Q: How can a small helical binder grip a surface where lysines crowd around exposed hydrophobic side chains? That is the problem posed by this site on a putative ribosome recycling factor from Candidatus Karelsulcia muelleri.

The target is: MKELLINGLKSEIKNKILGFKQKLFKIRIGKINESILDDVTIDLYGKKVQIKTISNISILDARTLLITPWEEKNINIIYKALLKNSILYTPYKTGKVLKLKMAQLTEETRKELIKKINFILEIFKINLRKLRKKTIKKLNKINSLEKDCLKKNKIEIQNLINDCINSMKIISNRKKKEILTI

The starting binder is: MTLEEIEEKIEEEMEKNPDDKKFRFILQELFEAMEIFEDDDDIDIETIIELVLKANSDSPELIEFFLELFQ

Predicted structure:
Amino acid sequence: MKELLINGLKSEIKNKILGFKQKLFKIRIGKINESILDDVTIDLYGKKVQIKTISNISILDARTLLITPWEEKNINIIYKALLKNSILYTPYKTGKVLKLKMAQLTEETRKELIKKINFILEIFKINLRKLRKKTIKKLNKINSLEKDCLKKNKIEIQNLINDCINSMKIISNRKKKEILTI
Amino acid sequence: MTLEEIEEKIEEEMEKNPDDKKFRFILQELFEAMEIFEDDDDIDIETIIELVLKANSDSPELIEFFLELFQ
């Protein structure tokens, strides 16, 4: 019973770290290429579809991708998806095509990206603290646990969550350093 | 209002001024928070709004957006 609870927590922590890494990975810096759209999907008739499967993507210049939807009716759906997911890149509708233009990495832009990373970290910290509270509540509801066993398991839960937070801090600092050095 | 309706309103607001990068950045924080808590049954939209407002306490556009949203 309690082992299932702890192992369940460990599994959720792995998923949280993976999710955190994926959110920071979407903050792409550097040379523009077609792979920046690999993570961008739209909901088309109940299916999640990658933009690259429903459009032609080409590099117009060093800072601009050209996105030509195969069907014109999809241009607005793709535009909205790019607006939500493209912090460094601004989409523009130009007739039947979309231009995705990379923002210049000015000192002001770098500060805005650092603020975004800090906000994401704070949100994950809050999410993890709520997970800790939930897990401790479930532990307390397990009948027949001895006081010493209960205390040991609470300390283990706290340590697992704190280690997760520390791992996320390390990951975030690496991303911040990358943003500041390019 | 449902989470889906709020998401739709955020999308509409982003479309009004796509070149307003600062405000779009703030609205993207709402999306990020909503996604992170999507499977969490014991968090509500008011908590998410408080977090974003606390992070962006000097944005009159954000305050106006929420006032319109909940009227």
């Amino acid at each position: 019973m309690k082992e299932l609870l702890i192992n369940g927590l460990k599994s959720e922590i792995k998923n949280k770290i993976l999710g955190f890494k994926q959110k920071l990975f979407k903050i792409r810096i550097g040379k523009i290429n077609e792979s920046i759209l690999d993570d961008v999907t739209i909901d088309l008739y109940g299916k999640k579809v990658q933009i690259k499967t429903i459009s032609n993507i080409s590099i117009l210049d060093a800072r601009t991708l050209l996105i030509t939807p195969w069907e014109e009716k999809n241009i607005n759906i793709i535009y909205k998806a790019l607006l939500k997911n493209s912090i460094l890149y601004t989409p523009y509708k130009t007739g039947k095509v979309l231009k995705l233009k990379m923002a210049q990495l000015t000192e002001e832009t770098r500060k805005e990206l650092i603020k975004k990373i800090n906000f994401i970290l704070e949100i994950f910290k809050i999410n993890l603290r709520k997970l800790r509270k939930k897990t401790i509540k479930k532990l307390n509801k397990i009948n027949s646990l001895e006081k010493d066993c209960l205390k040991k398991n609470k300390i283990e839960i706290q340590n697992l969550i704190n280690d997760c937070i520390n791992s996320m801090k390390i990951i975030s600092n690496r991303k911040k350093k990358e943003i500041l050095t390019i | 209002m449902t989470l889906e309706e709020i998401e739709e309103k955020i999308e509409e607001e982003m479309e009004k001024n796509p070149d307003d990068k600062k405000f779009r950045f703030i609205l993207q924080e709402l999306f990020e928070a909503m996604e992170i808590f999507e499977d969490d049954d014991d968090i509500d939209i008011e908590t998410i709004i408080e977090l974003v407002l606390k992070a962006n306490s000097d944005s009159p556009e954000l305050i106006e957006f929420f006032l319109e949203l909940f009227q």

A: It has to cover the hydrophobic groups while leaving the charges paired or in water. All structures and binding outcomes here come from computation, not measurement.

Q: The first round changes the binder's first helix, Met14 to Glu and Glu15 to Trp. What happens?

A: Predicted affinity falls sharply. Met14 originally rests against target Lys84, and Glu15 forms a salt bridge with target Lys80. The variant cannot be placed reliably, so its contacts offer no explanation. The starting binder remains the working design.

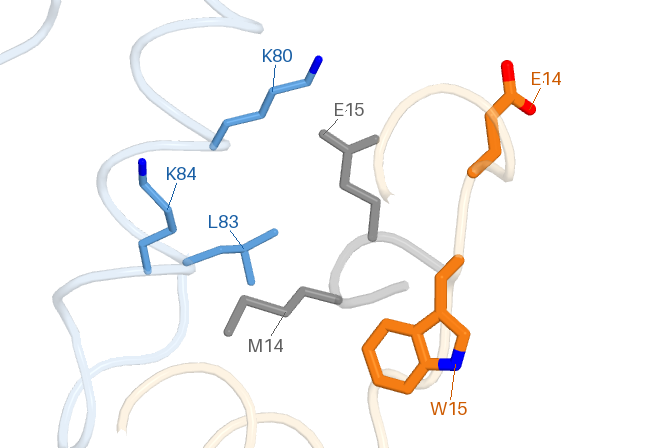
Met14 to Glu and Glu15 to Trp, overlaid on the earlier pose near target Lys80, Leu83 and Lys84, with old side chains gray, new ones orange and target residues blue. Only one of the repeated predictions is pictured each time, with dashes for its possible hydrogen bonds; the text follows the consensus of the predictions, so the two can differ.

Q: What about Thr47 to Glu, in the third helix?

A: Predicted affinity rises, and Glu47 is kept. Neither side chain touches the target consistently, so contacts do not explain this. Extra negative charge may suit the lysine-rich surface.

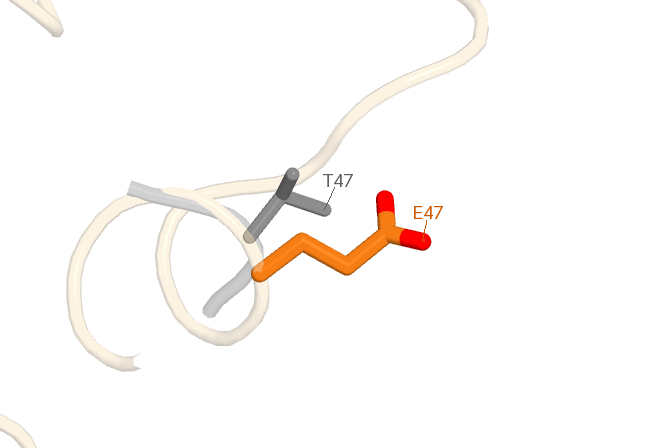
Thr47 to Glu, with no target residue close enough to draw.

Q: And Gln28 to Asn with Glu32 to Asn, in the second helix?

A: The pair makes predicted affinity fall and is dropped. The shorter Asn28 loses a hydrogen bond to the backbone of target Leu83. Neutral Asn32 trades a salt bridge with target Lys116 for a hydrogen bond to Lys23. Either loss could matter.

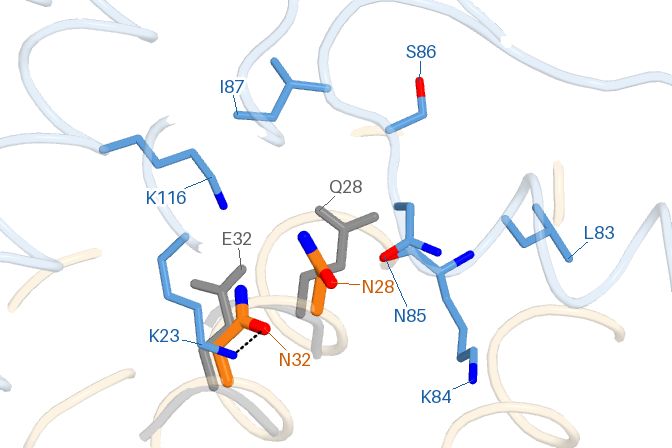
Gln28 to Asn and Glu32 to Asn, near target Lys23, Leu83, Lys84 and Lys116.

Q: Glu29 to Met with Glu32 to Asp?

A: Predicted affinity rises, and both join the working design. Met29 lies against target Phe119 as the glutamate does, but brings no charge to the ring. Asp32 forms salt bridges with both target Lys23 and Lys116, where Glu32 in the preceding design pairs only with Lys116. Their contributions are not separated.

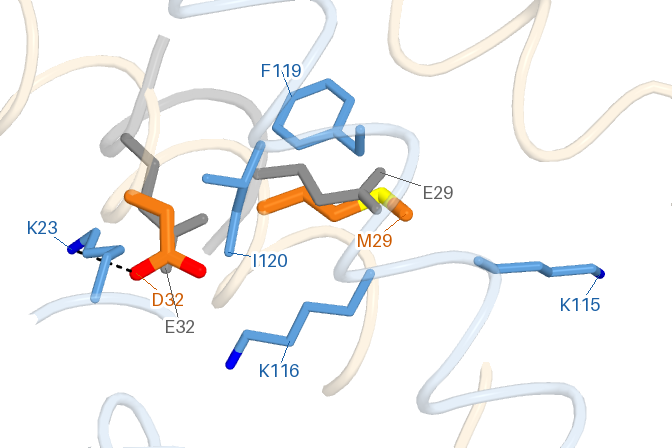
Glu29 to Met and Glu32 to Asp, near target Lys23, Lys116 and Phe119.

Q: Lys21 to Gln, at the start of that helix?

A: Predicted affinity holds steady, so Lys21 stays. The lysine only grazes the target around Ile87 and Glu112. Glutamine adds a hydrogen bond to target Thr90, but other contacts are lost, including binder Phe25's with target Lys115 and Lys116.

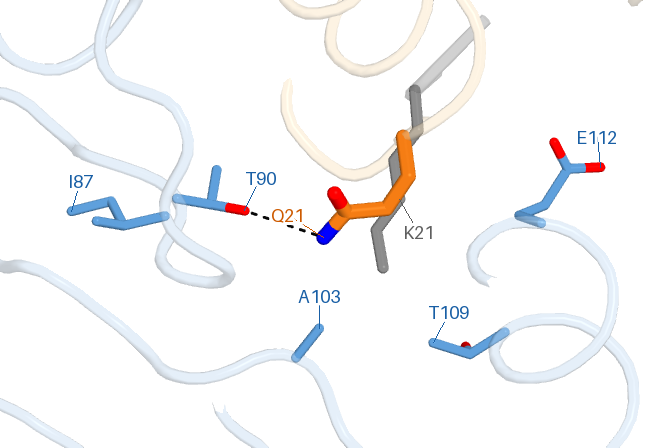
Lys21 to Gln, near target Ile87, Thr90 and Glu112.

Q: What if Lys21 to Gln comes with Phe31 to Leu?

A: Now predicted affinity rises, and both are carried forward. Gln21 hydrogen-bonds to the backbone of target Ile87 and Leu88. Leu31 keeps the phenylalanine's contact with target Lys84, which also gains binder Glu11 and Met14 as partners, perhaps because leucine leaves more room. Since Gln21 alone makes no difference, Leu31 appears to matter, by itself or in combination.

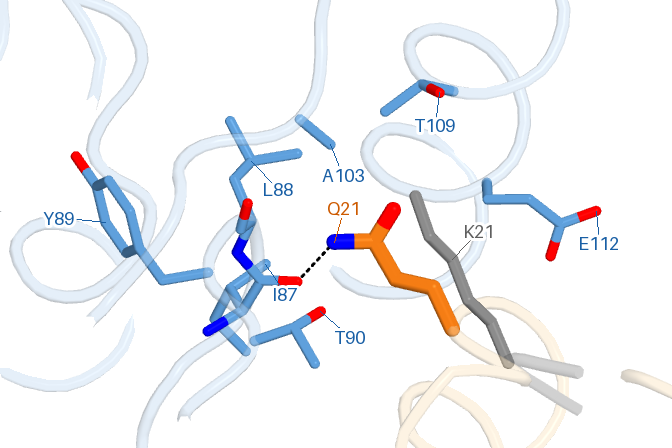
Lys21 to Gln, near target Ile87, Leu88 and Tyr89.

Q: Ile36 to His, further along the second helix?

A: Predicted affinity falls, so Ile36 is retained. Both side chains meet target Ile123, Phe124 and Asn127, and histidine even adds a hydrogen bond to Asn127. A polar ring probably suits this largely hydrophobic patch less well. Binder Glu35 also loses its salt bridge to target Lys23.

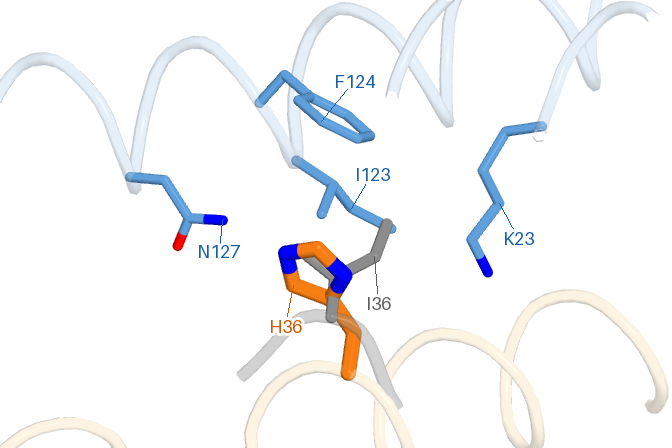
Ile36 to His, near target Ile123, Phe124 and Asn127.

Q: The next round pairs Gln28 to Ser with Phe37 to Met. How does it fare?

A: Predicted affinity is about the same, and neither is adopted. Ser28 hydrogen-bonds to target Lys116 instead of the Leu83 backbone. Met37 preserves the ring's contacts with target Ile123, Asn127 and Lys130 but misses Ile126. Gains and losses may cancel.

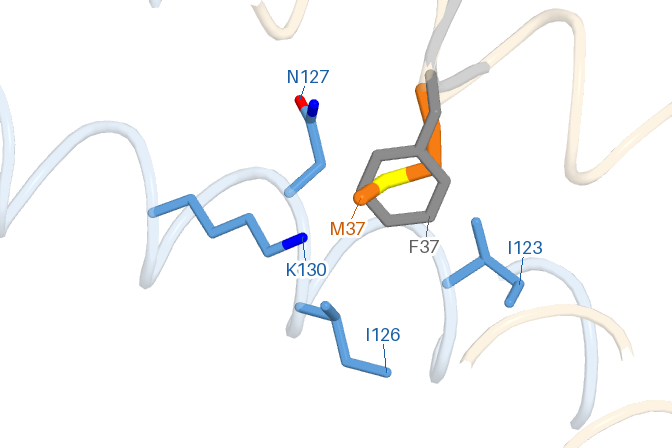
Phe37 to Met, near target Ile123, Ile126, Asn127 and Lys130.

Q: And Gln28 to Ser with Phe25 to Thr?

A: There is little change in predicted affinity, and the working design stands. Thr25 gives up the ring's contacts with target Ile87 and Leu113 but hydrogen-bonds to Glu112, while Ser28 again finds target Lys116. These polar contacts may make up for the lost hydrophobic ones.

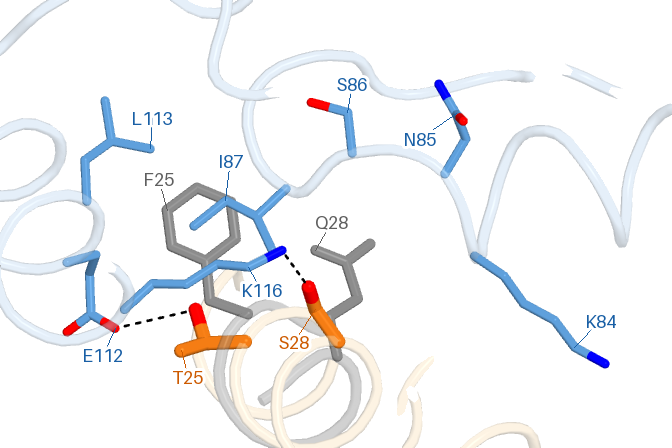
Phe25 to Thr and Gln28 to Ser, near target Ile87, Glu112, Leu113 and Lys116.

Q: Ala55 to Lys, in the third helix?

A: Predicted affinity falls, and Ala55 stays. Lysine keeps the contact with target Phe119, adding a salt bridge to Glu122 and a hydrogen bond from its own backbone to Lys115. Those gains do not explain the result. A long, positive side chain may be costly beside an aromatic ring on a lysine-rich helix.

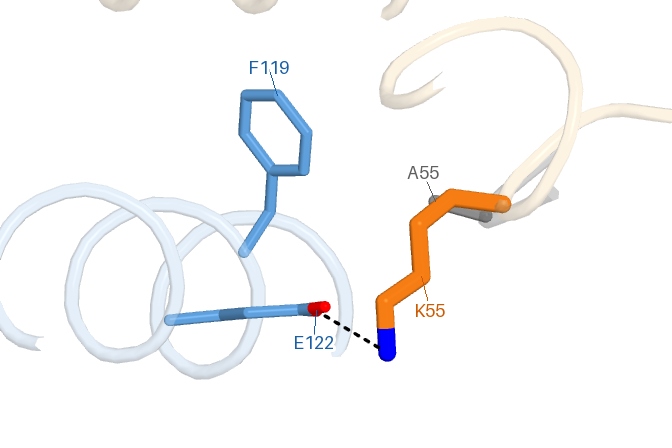
Ala55 to Lys, near target Phe119 and Glu122.

Q: Leu51 to Thr, a turn earlier?

A: Predicted affinity hardly moves, so Leu51 remains. Threonine still meets target Ile123 and Ile126 and also touches Phe119. Its methyl group may supply enough hydrophobic surface here.

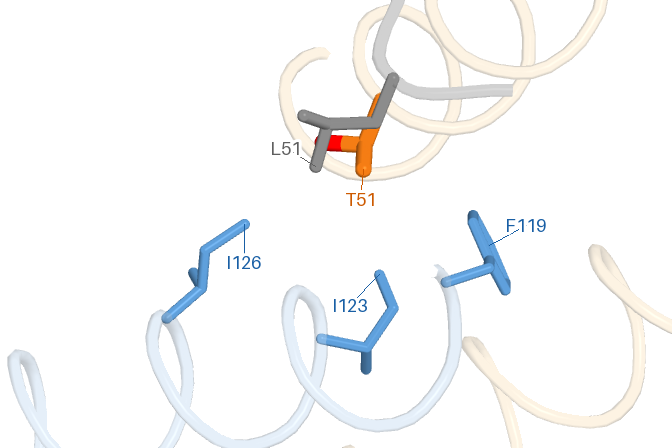
Leu51 to Thr, near target Phe119, Ile123 and Ile126.

Q: Met29 to Asn, back in the second helix?

A: This leaves predicted affinity essentially level, and Met29 is retained. Asparagine still lies against target Phe119 and swaps methionine's contact with Lys116 for a hydrogen bond. That hints that the earlier gain comes from Asp32 or from removing Glu29's charge, more than from methionine itself.

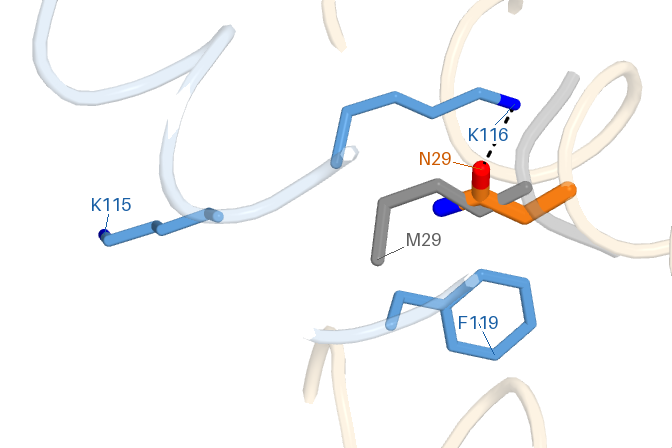
Met29 to Asn, near target Lys115, Lys116 and Phe119.

Q: Gln28 to Ile with Ile36 to Tyr?

A: Together they make predicted affinity fall, and both are discarded. Ile28 touches target Lys84, Ser86 and Ile87, but its side chain cannot hydrogen-bond to the Leu83 backbone. The bulkier Tyr36 keeps target Phe124 and reaches Lys23 while losing Ile123 and Asn127. Either could be responsible.

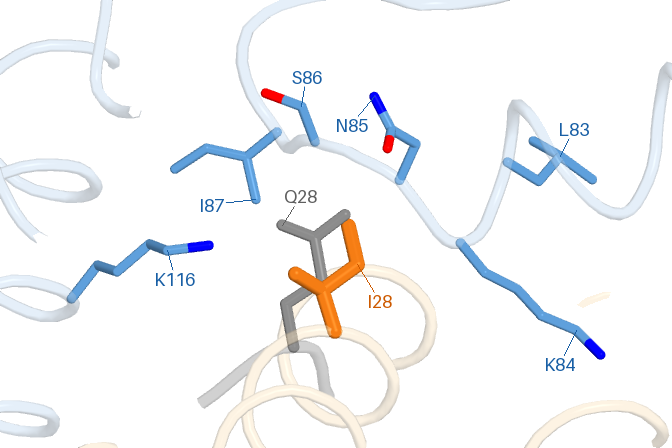
Gln28 to Ile, near target Leu83, Lys84, Ser86 and Ile87.

Q: Leu31 to Phe with Phe37 to Tyr?

A: Predicted affinity falls, leaving the working design as it is. Phe31 still touches target Lys84, but binder Glu11 loses contact there, consistent with crowding. Tyr37, with its added hydroxyl, keeps target Ile123 and Lys130 but loses Ile126 and Asn127. Neither effect is isolated.

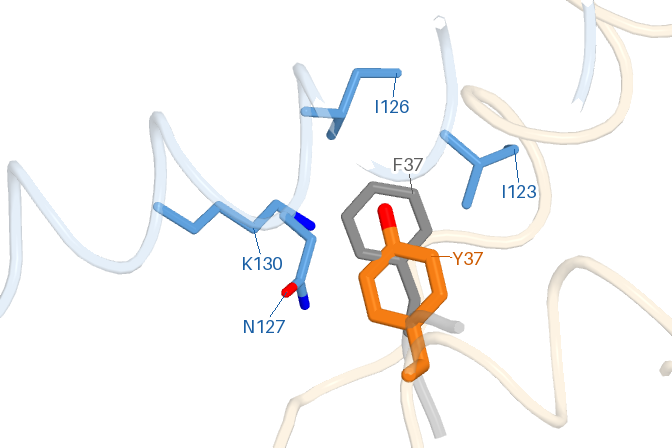
Phe37 to Tyr, near target Ile123, Ile126, Asn127 and Lys130.

Q: Lys22 to Gly in the second helix, with Asn56 to Tyr in a loop?

A: Predicted affinity falls steeply, and neither is kept. Gly22 loses the lysine's contact with target Glu112, and glycine tends to destabilize helices. Tyr56 leans on target Lys115 without the asparagine's hydrogen bond. Both changes may contribute.

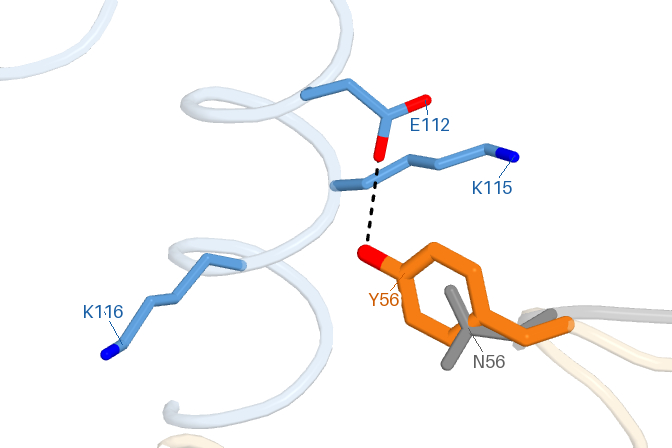
Asn56 to Tyr, near target Glu112, Lys115 and Lys116.

Q: Phe25 to Ile?

A: Predicted affinity rises, and Ile25 is adopted. It keeps target Ile87 and exchanges Glu112 and Leu113 for Lys116, while binder Arg24 settles against target Leu83. A compact hydrophobic side chain may fit better than the ring, and size alone seems insufficient, given the level result for the pair containing Thr25.

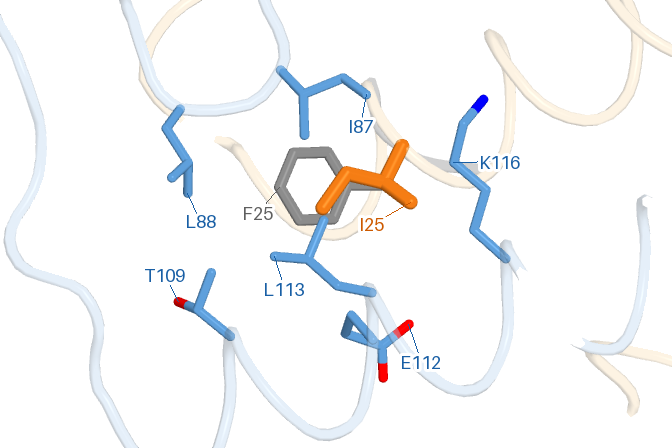
Phe25 to Ile, near target Ile87, Glu112, Leu113 and Lys116.

Q: Which design is best overall?

A: This last one, with predicted affinity far above the start. Its replacements are Lys21 to Gln, Phe25 to Ile, Glu29 to Met, Phe31 to Leu, Glu32 to Asp and Thr47 to Glu.

Its sequence is: MTLEEIEEKIEEEMEKNPDDQKFRIILQMLLDAMEIFEDDDDIDIEEIIELVLKANSDSPELIEFFLELFQ

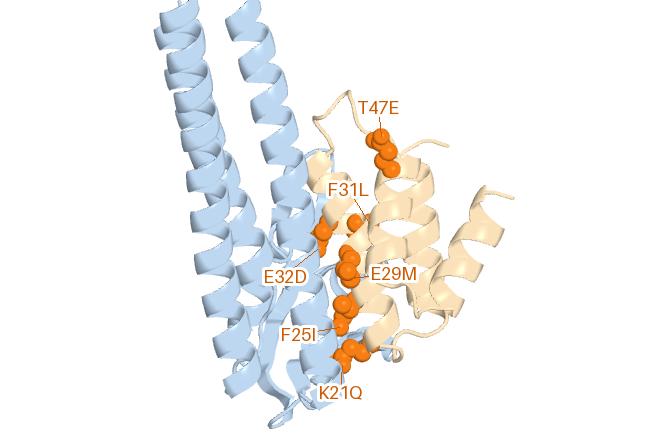
The final complex, with the target pale blue, the binder pale orange and side chains that differ from the start as orange spheres.

Q: What does this target want from a binder?

A: The predictions favor hydrophobic cover over target Phe119, Ile123, Phe124 and Ile126, supplied by binder Ala33, Ile36, Phe37, Leu51, Val52 and Ala55, with some polarity tolerated at positions 29 and 51. They favor aliphatic side chains at binder positions 25 and 31, against target Ile87 and Lys84.

Around that core, the favored design places acids by the target's lysines: Asp32 between Lys23 and Lys116, Glu35 by Lys23 and Glu11 by Lys84, plus Glu47 for less certain reasons. Binder Gln21, Arg24 and Gln28 hydrogen-bond to the target backbone between Leu83 and Tyr89.

The predictions disfavor His36 and Lys55 despite their added polar contacts. Asn28 with Asn32, Ile28 with Tyr36, and Phe31 with Tyr37 are disfavored as pairs, and the combinations most to avoid are Glu14 with Trp15 and Gly22 with Tyr56.